The target is an adhesin from Enterobacterales, and the sequence used here may be a single domain of it. The site is a largely basic surface formed by helices and loops, and the binder is an 85-residue miniprotein. All structures and binding effects below are computed, and only experiment could confirm them.

Target sequence: MLAGIILPGKKVPNVSTGIISESVAFSTKQLDKKFKHAADFDVTTTRKNGDTIAEYQTAIKSHLDNKTTYEHGTYLLVPESKVFFNPQTNNVVVVDKSGNFVSGWKLDPQTKQYENFINNGTLR

Starting binder sequence: GKVEVPVIMKPNQTIIVKKPKSAKIEDVDALNPPGSPLDLELDGNTLIVTNEDPKKPLEVEIDADPPFDASDVKIIKDGGTIIIQ

This is the structural model for those sequences.
């Protein structure tokens, strides 16, 4: 594959690398509903519009694809959900059993919630 | 849909919210700031929420289908095991 060049008549490779974010579906409705958490993922604007919702989605995908992020535990209120935790940021992202983005936020390591999540795999 | 919980939870405070049998709670979130540490327990139709922030009060937002009236919320004492009905 030539770096950064697409030759006429060639297919762009659609390489699935097993990236977590490629298996997760994002709805605009859910991103809008959960935009209140965007600051935890370094989306610093409070203005909500199509551009900032796309920025939020990108931030969630970056969390999911970060090499230190790993799957740990389940969110109490969403049966069979998966939680993707990053120990460097303390951020979590919740994905339901059907692969849909649910929510995410930053955990406080000085709380019983954090200890329970780390030790027992139960978020909230 | 959105369920309004008409209390501001003090640090370490626990509240009890009763839901109708027909309602499914889909999420419980903290406001101001979002993502604040909440501890949850759901025992049948009784949702028990604790504000685990040692310093900051917070508001609670419930997402339920269908939404329901949570105006009868009960507050129980911090650090106690007593549930006041």
């Amino acid at each position: 594959m030539l770096a950064g060049i697409i030759l006429p008549g060639k297919k762009v490779p659609n390489v699935s690398t097993g990236i977590i974010s490629e298996s997760v579906a994002f709805s605009t409705k859910q991103l809008d509903k959960k935009f209140k958490h965007a600051a935890d993922f370094d989306v610093t604007t409070t203005r909500k519009n199509g551009d900032t919702i796309a920025e939020y989605q990108t931030a969630i995908k970056s969390h999911l694809d970060n090499k230190t992020t790993y799957e740990h535990g389940t969110y109490l209120l969403v049966p069979e959900s998966k939680v993707f935790f990053n120990p460097q940021t303390n951020n979590v992202v919740v994905v339901d059993k059907s692969g849909n983005f649910v929510s995410g936020w930053k955990l406080d390591p000085q709380t019983k919630q954090y200890e329970n999540f780390i030790n027992n795999g139960t978020l909230r | 849909g959105k369920v309004e919980v008409p209390v501001i939870m003090k640090p370490n405070q626990t509240i009890i919210v009763k839901k109708p049998k027909s309602a499914k709670i889909e999420d419980v979130d903290a406001l101001n700031p979002p993502g604040s540490p909440l501890d949850l327990e759901l025992d049948g139709n009784t949702l028990i929420v604790t504000n685990e922030d040692p310093k900051k009060p917070l508001e609670v937002e419930i997402d339920a289908d269908p939404p329901f009236d949570a105006s009868d919320v009960k507050i129980i004492k911090d650090g106690g095991t007593i549930i006041i009905q």

In the starting model, the binder's third and fourth strands and nearby loops face the site. They meet the target's helical residues Lys34, Lys36, His37, Lys112 and Gln113 and its loop residues Tyr75, Leu77, Thr111 and Arg124. The binder's sixth strand also reaches target Lys33 and Lys36. Every edit is made to the binder, each time starting from the best design so far.

## Design 1

The Asp29→Arg variant is predicted to bind much more weakly than the starting design. Asp29, in the binder's third strand, forms salt bridges with target Lys36 and Arg124 and a hydrogen bond to His37. With arginine there, the binder cannot be placed reliably on the target. A long cation among these basic side chains probably turns attraction into repulsion.

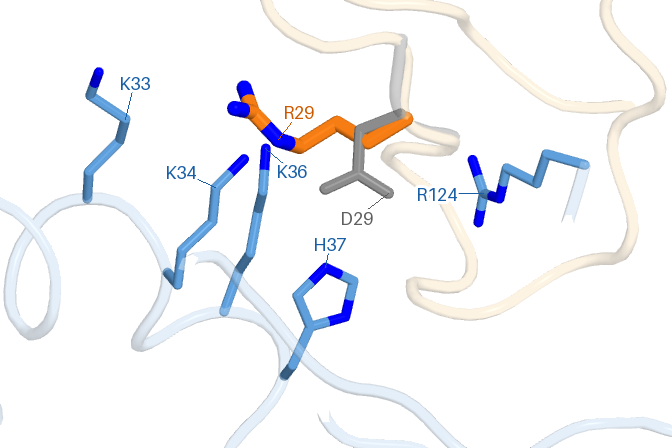
Asp29→Arg overlaid on the earlier pose, with the old side chain in gray, the new one in orange, and target Lys33, Lys34, Lys36, His37 and Arg124 in blue. The close-ups each come from a single predicted structure, whose polar contacts are dashed; the text goes by what most predictions agree on, which may be fewer bonds.

## Design 2

Ile25→Val + Leu31→Asp + Pro33→Leu + Pro66→Phe is expected to weaken the complex greatly. Binder Ile25 only grazes target Leu77, binder Leu31 only grazes target Lys36, and neither proline has a lasting contact. The variant has no well-defined binding mode. Such faint contacts do not explain the loss, and no single edit can be blamed. The set is discarded.

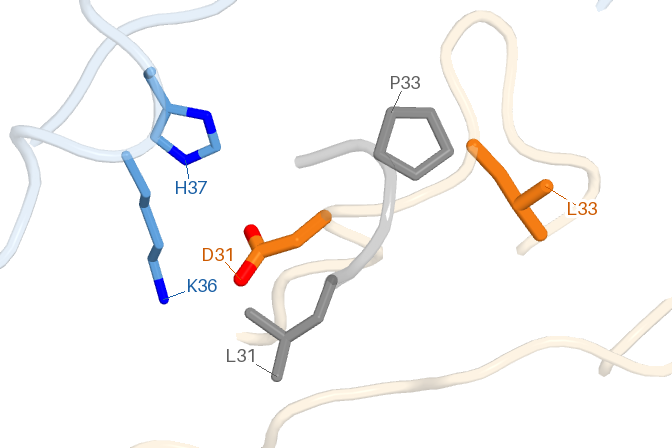
Leu31→Asp and Pro33→Leu, with target Lys36 and His37.

## Design 3

With Glu52→Arg, the binder's modelled hold on the target becomes far looser. Glu52 lies in a binder loop, resting against target Lys112 and hydrogen bonding to the backbone of Gln113. The variant yields no dependable complex. A carboxylate can accept hydrogen bonds from backbone amides, whereas arginine cannot, and its positive charge probably sits poorly beside the lysine.

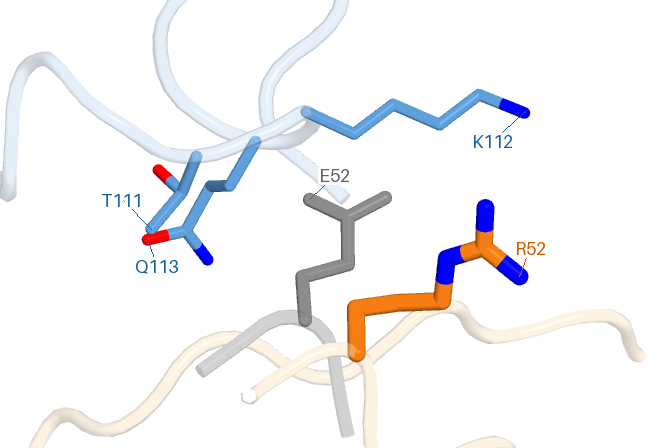
Glu52→Arg, with target Thr111, Lys112 and Gln113.

## Design 4

For Ile25→Lys + Pro34→Ala + Gly35→Ser + Leu38→Asp, computed binding is much weaker than for the starting design, which remains the best so far. Binder Pro34 leans on target Lys36, while the other edited residues lie at the fringe of the interface. The variant's position on the target is unresolved. Replacing proline and glycine could reshape the loop, and the new charges displace hydrophobic strand residues, but these effects cannot be separated.

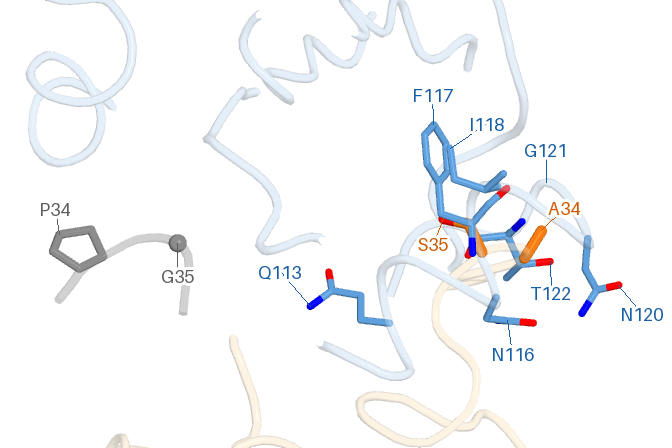
Gly35→Ser and Pro34→Ala overlaid on the earlier pose, with target residues including Gln113, Asn116, Phe117 and Ile118.

## Design 5

Leu31→Val is expected to weaken the complex. Leu31, in the binder loop after the third strand, brushes target Lys36, and the valine variant settles into no clear pose. So light a contact hardly explains the result. Shorter, β-branched valine may suit the loop's shape less well, and leucine is retained.

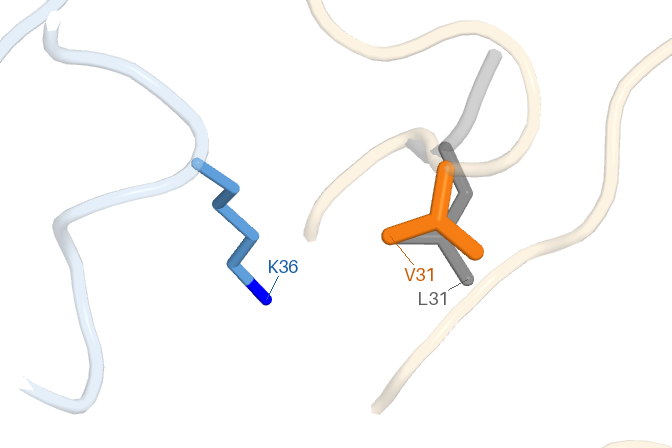
Leu31→Val, with target Lys36.

## Design 6

Ser36→Gln tightens the binder's predicted hold on the target. In the same binder loop, Ser36 makes only glancing contact with target Gln113 and Arg124, whereas glutamine lies against target Trp105. The longer side chain probably bridges a gap to the indole ring without bringing charge to this basic surface. The edit is carried forward.

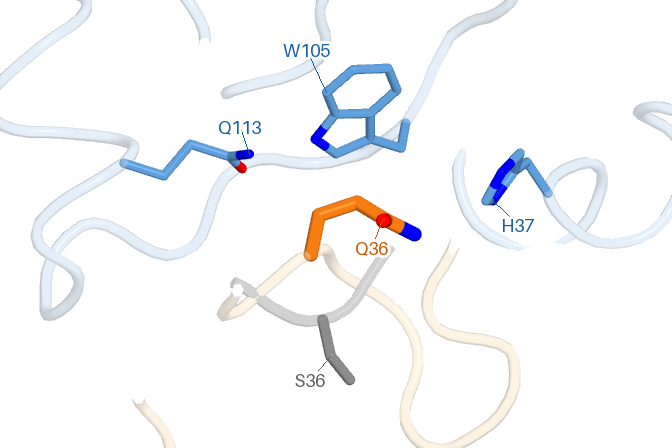
Ser36→Gln, with target His37, Trp105 and Gln113.

## Design 7

The Asp29→Glu variant is computed to bind much more weakly than the best design so far. Binder Asp29 now pairs with target Lys34 and Lys36 and still hydrogen bonds to His37. Glutamate keeps the charge, yet no reliable complex emerges. Negative charge alone is apparently insufficient, perhaps because the extra methylene carries the carboxylate past its partners.

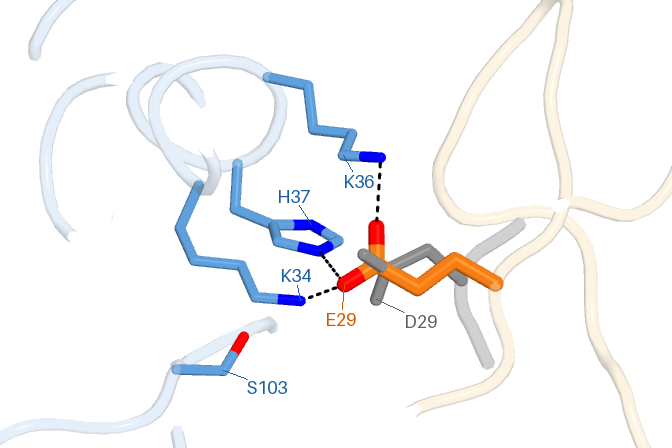
Asp29→Glu, with target Lys34, Lys36, His37 and Ser103.

## Design 8

Val28→Gln is expected to destabilize the complex severely. Val28, in the binder's third strand, makes a hydrophobic contact with target Leu77, and with glutamine the binder's placement becomes uncertain. A polar amide is probably a poor partner for leucine, and the strand also loses a residue that favors extended structure. Valine stays.

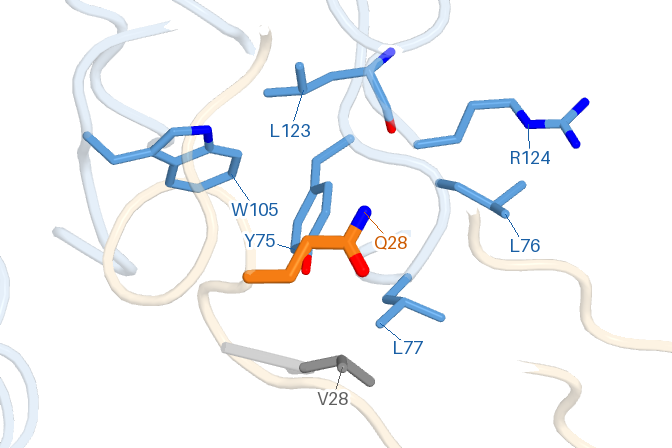
Val28→Gln overlaid on the earlier pose, with target residues including Tyr75, Leu77, Trp105 and Arg124.

## Design 9

Glu52→Val leaves the binder with a far looser modelled grip. In the best design so far, Glu52 sits against target Lys112 and hydrogen bonds to its backbone. The valine variant has no trustworthy pose. Since a neutral residue fares badly here, as arginine does, repulsion is unlikely to be the whole explanation. Both replacements remove the carboxylate that engages the target backbone.

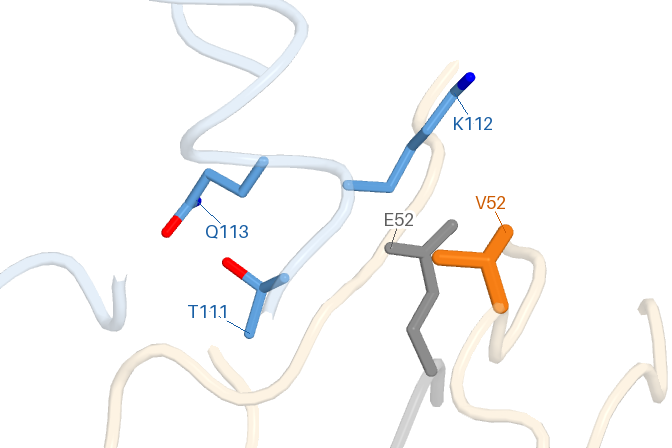
Glu52→Val, with target Thr111, Lys112 and Gln113.

## Design 10

For Ile25→Val, predicted binding is stronger than for the best design so far. Both side chains touch target Leu77 from the binder's third strand, and the backbone of binder Leu38 gains a hydrogen bond to target Gln113. Removing a methyl group may let the binder seat more closely while keeping the hydrophobic contact. The edit is kept, and its result suggests that it was not the main liability in design 2.

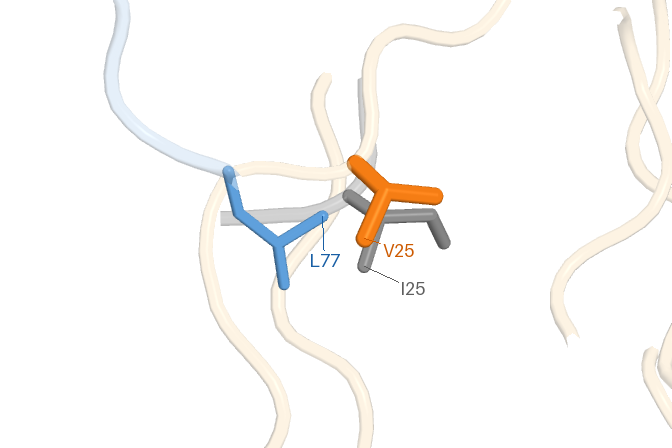
Ile25→Val, with target Leu77.

## Design 11

Ala30→Lys is expected to weaken the complex sharply. Ala30, in the binder's third strand, lies just within reach of target Lys36 and His37. The lysine variant cannot be positioned with confidence. A long, positive side chain may crowd this spot, repel the target's lysines or disturb the salt bridges of neighboring binder Asp29. Alanine is retained.

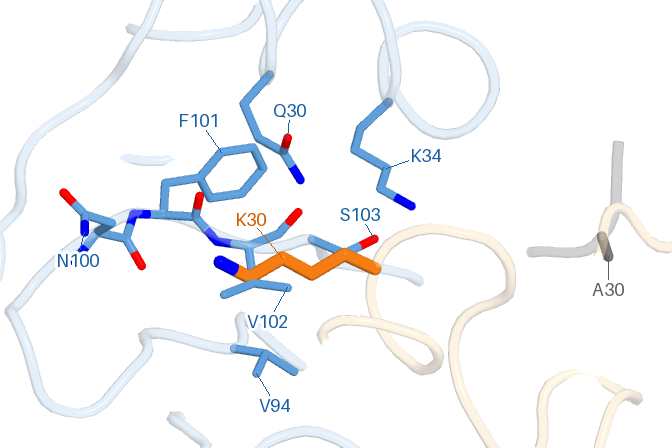
Ala30→Lys overlaid on the earlier pose, with target residues including Gln30, Lys34, Phe101 and Ser103.

## Design 12

With Asp29→Gln, the computed hold on the target is far looser. Glutamine can form hydrogen bonds, but it cannot reproduce the aspartate's salt bridges to target Lys34 and Lys36, and no definite pose results. Arginine, glutamate and glutamine are all longer than aspartate and all fare badly, which suggests that this position needs a short side chain, probably an acidic one.

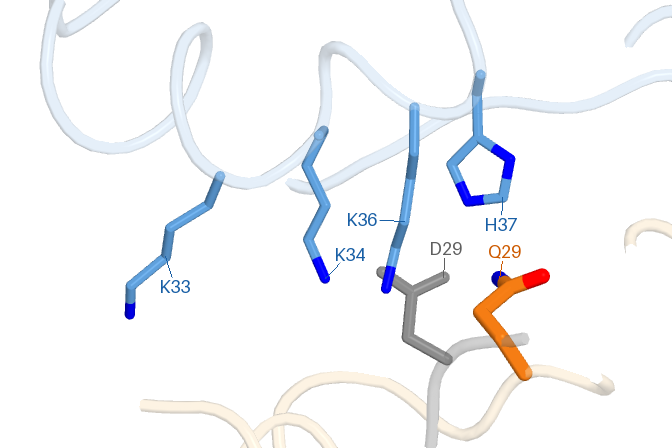
Asp29→Gln, with target Lys33, Lys34, Lys36 and His37.

## Design 13

The Pro33→Lys + Ile48→Thr + Asp53→Asn + Asp65→Glu variant is predicted to bind about as well as the best design so far. Where the loop proline has no lasting contact, the new lysine forms a salt bridge with target Asp40 and a hydrogen bond to His37. The other edited positions stay off the interface.

Elsewhere, binder Glu52 gains a salt bridge with target Lys112, and binder Leu47 meets target Leu77 as Val25 leaves it. The backbone of binder Gly1 gains a hydrogen bond to target Lys33, while those of binder Gly35 and Gln36 lose theirs to target Asp40 and Gln113. Gains and losses appear to cancel, and the edits are not carried forward.

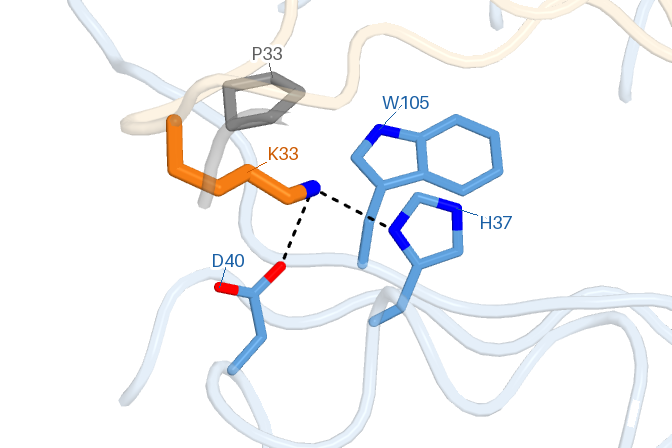
Pro33→Lys, with target His37, Asp40 and Trp105.

## Design 14

Leu40→Trp is expected to weaken the complex greatly. From the binder's fourth strand, Leu40 nestles against target Leu77 and Arg124, and its backbone hydrogen bonds to that arginine. The tryptophan variant finds no convincing fit. Its rigid indole is probably too large for the space that leucine fills, so leucine stays.

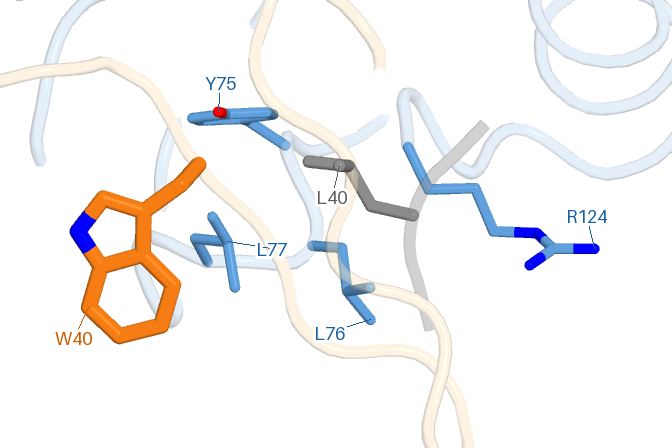
Leu40→Trp overlaid on the earlier pose, with target Tyr75, Leu76, Leu77 and Arg124.

## Design 15

Asp27→Pro + Ala30→Gly + Leu38→Phe + Glu52→Lys makes the modelled hold far looser. Binder Asp27 pairs with target Lys34 and hydrogen bonds to Tyr75. Binder Glu52 engages the backbone of target Lys112 and Gln113, binder Leu38 bonds to Gln113 through its own backbone, and Ala30 is peripheral. The variant has no reliable pose. Losing both acids is a plausible cause, as is placing proline and glycine in one strand, but no edit is isolated and none is kept.

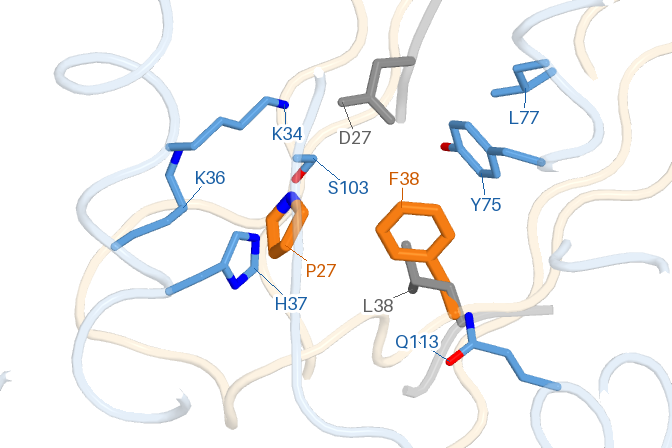
Asp27→Pro and Leu38→Phe overlaid on the earlier pose, with target residues including Lys34, Tyr75, Leu77 and Gln113.

## Design 16

The Asp39→Tyr variant is computed to bind more strongly than the best design so far. Asp39, in the binder's fourth strand, forms a salt bridge with target Arg124. Tyrosine gives this up and instead lies across target Lys112, Gln113 and Arg124. An aromatic ring can cover the aliphatic parts of these long side chains, which probably outweighs the lost ion pair. The edit is carried forward.

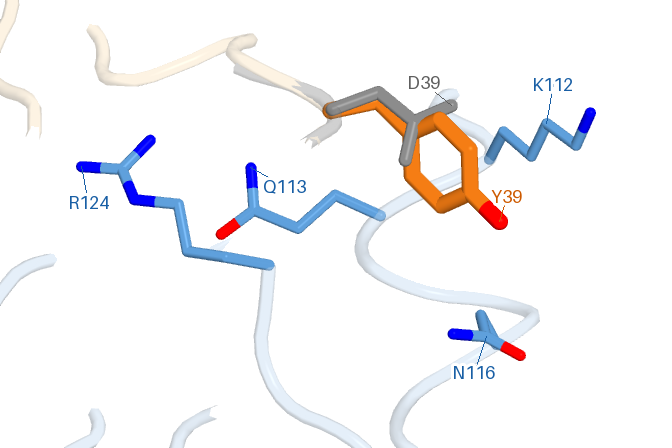
Asp39→Tyr, with target Lys112, Gln113, Asn116 and Arg124.

## Design 17

Pro37→Ser + Tyr39→Glu + Glu52→Ala + Asp63→Trp is expected to weaken the complex markedly. Binder Glu39 restores a salt bridge to target Arg124, hydrogen bonds to Asn116 and still touches Lys112, but lacks the tyrosine's contact with Gln113. Binder Ala52 loses the hydrogen bonds to the target backbone and only skims Thr111. Binder Trp63 rests on target Lys33 in place of a salt bridge, and position 37 remains marginal.

Binder Asp53 also approaches the like-charged target Asp108, while binder Leu31 and Gln36 lose contacts. The result agrees with the earlier findings at positions 39 and 52, though it cannot be assigned to either. The set is discarded.

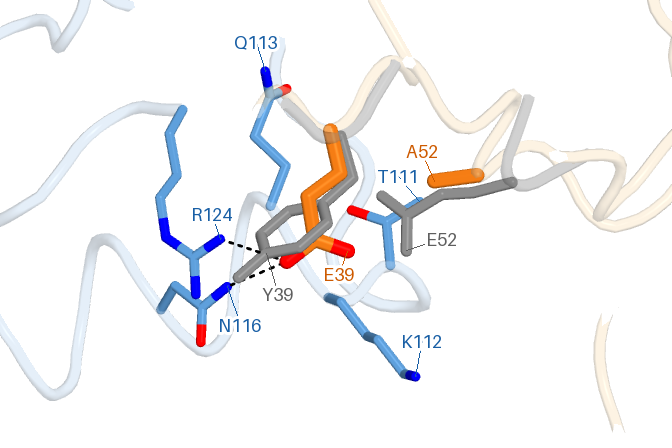
Tyr39→Glu and Glu52→Ala, with target Thr111, Lys112, Gln113, Asn116 and Arg124.

## Design 18

With Asn12→Gly + Ala64→Ile + Pro66→Phe + Asp72→Lys, the predicted hold on the target is tighter. None of these positions has a steady target contact before or after. Binder Asp27 gains a salt bridge with target Lys33 and loses its hydrogen bond to Tyr75, which does little to explain the improvement. Isoleucine and phenylalanine may support the binder's sixth strand, but no single edit can be credited. The whole set is kept.

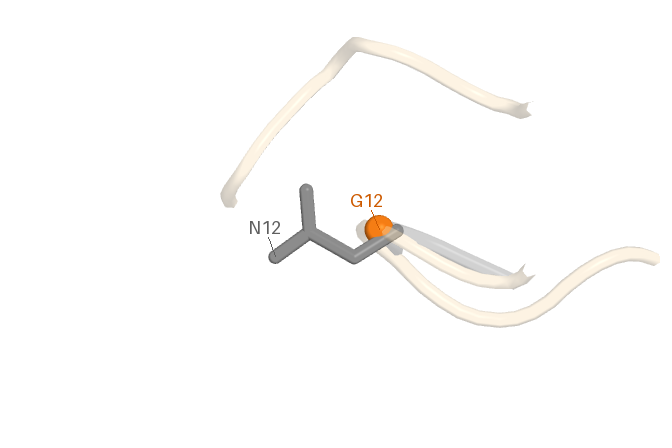
Asn12→Gly, with no target residue close enough to be drawn.

## What the predictions favor

Design 18 is the best overall, with a confidently modelled interface and much stronger predicted binding than the starting design. It carries Asn12→Gly + Ile25→Val + Ser36→Gln + Asp39→Tyr + Ala64→Ile + Pro66→Phe + Asp72→Lys.

Final binder sequence: GKVEVPVIMKPGQTIIVKKPKSAKVEDVDALNPPGQPLYLELDGNTLIVTNEDPKKPLEVEIDIDFPFDASKVKIIKDGGTIIIQ

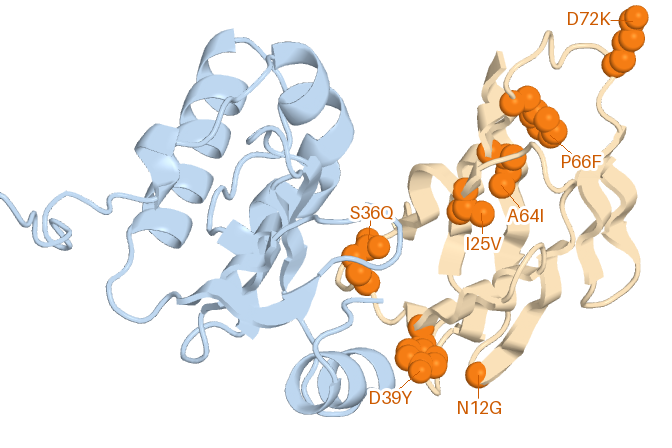
The final complex, with the target in pale blue, the binder in pale orange and the side chains that differ from the start as orange spheres.

The predictions favor precisely placed acids against this target. Binder Asp29 pairs with target Lys34, Lys36 and Arg124, and even glutamate does not replace it. Binder Asp27 pairs with target Lys33 and Lys34, although it is never edited alone. Binder Glu52 supplies a carboxylate to the backbone of target Lys112 and Gln113.

Around target Leu77, the models prefer modestly sized aliphatic residues: binder Val25, Val28 and Leu40. Binder Leu31 fares better than valine beside target Lys36. Larger neutral side chains help at binder position 36, where glutamine reaches target Trp105, and at position 39, where tyrosine covers target Lys112, Gln113 and Asn116 and outperforms a salt-bridging aspartate.

The changes to avoid are positive charge at binder positions 29, 30 and 52, a longer side chain at 29, loss of the carboxylate at 52, a polar residue at 28 and a bulky ring at 40. Among the designs that gain predicted binding, the only added positive charge lies away from the interface.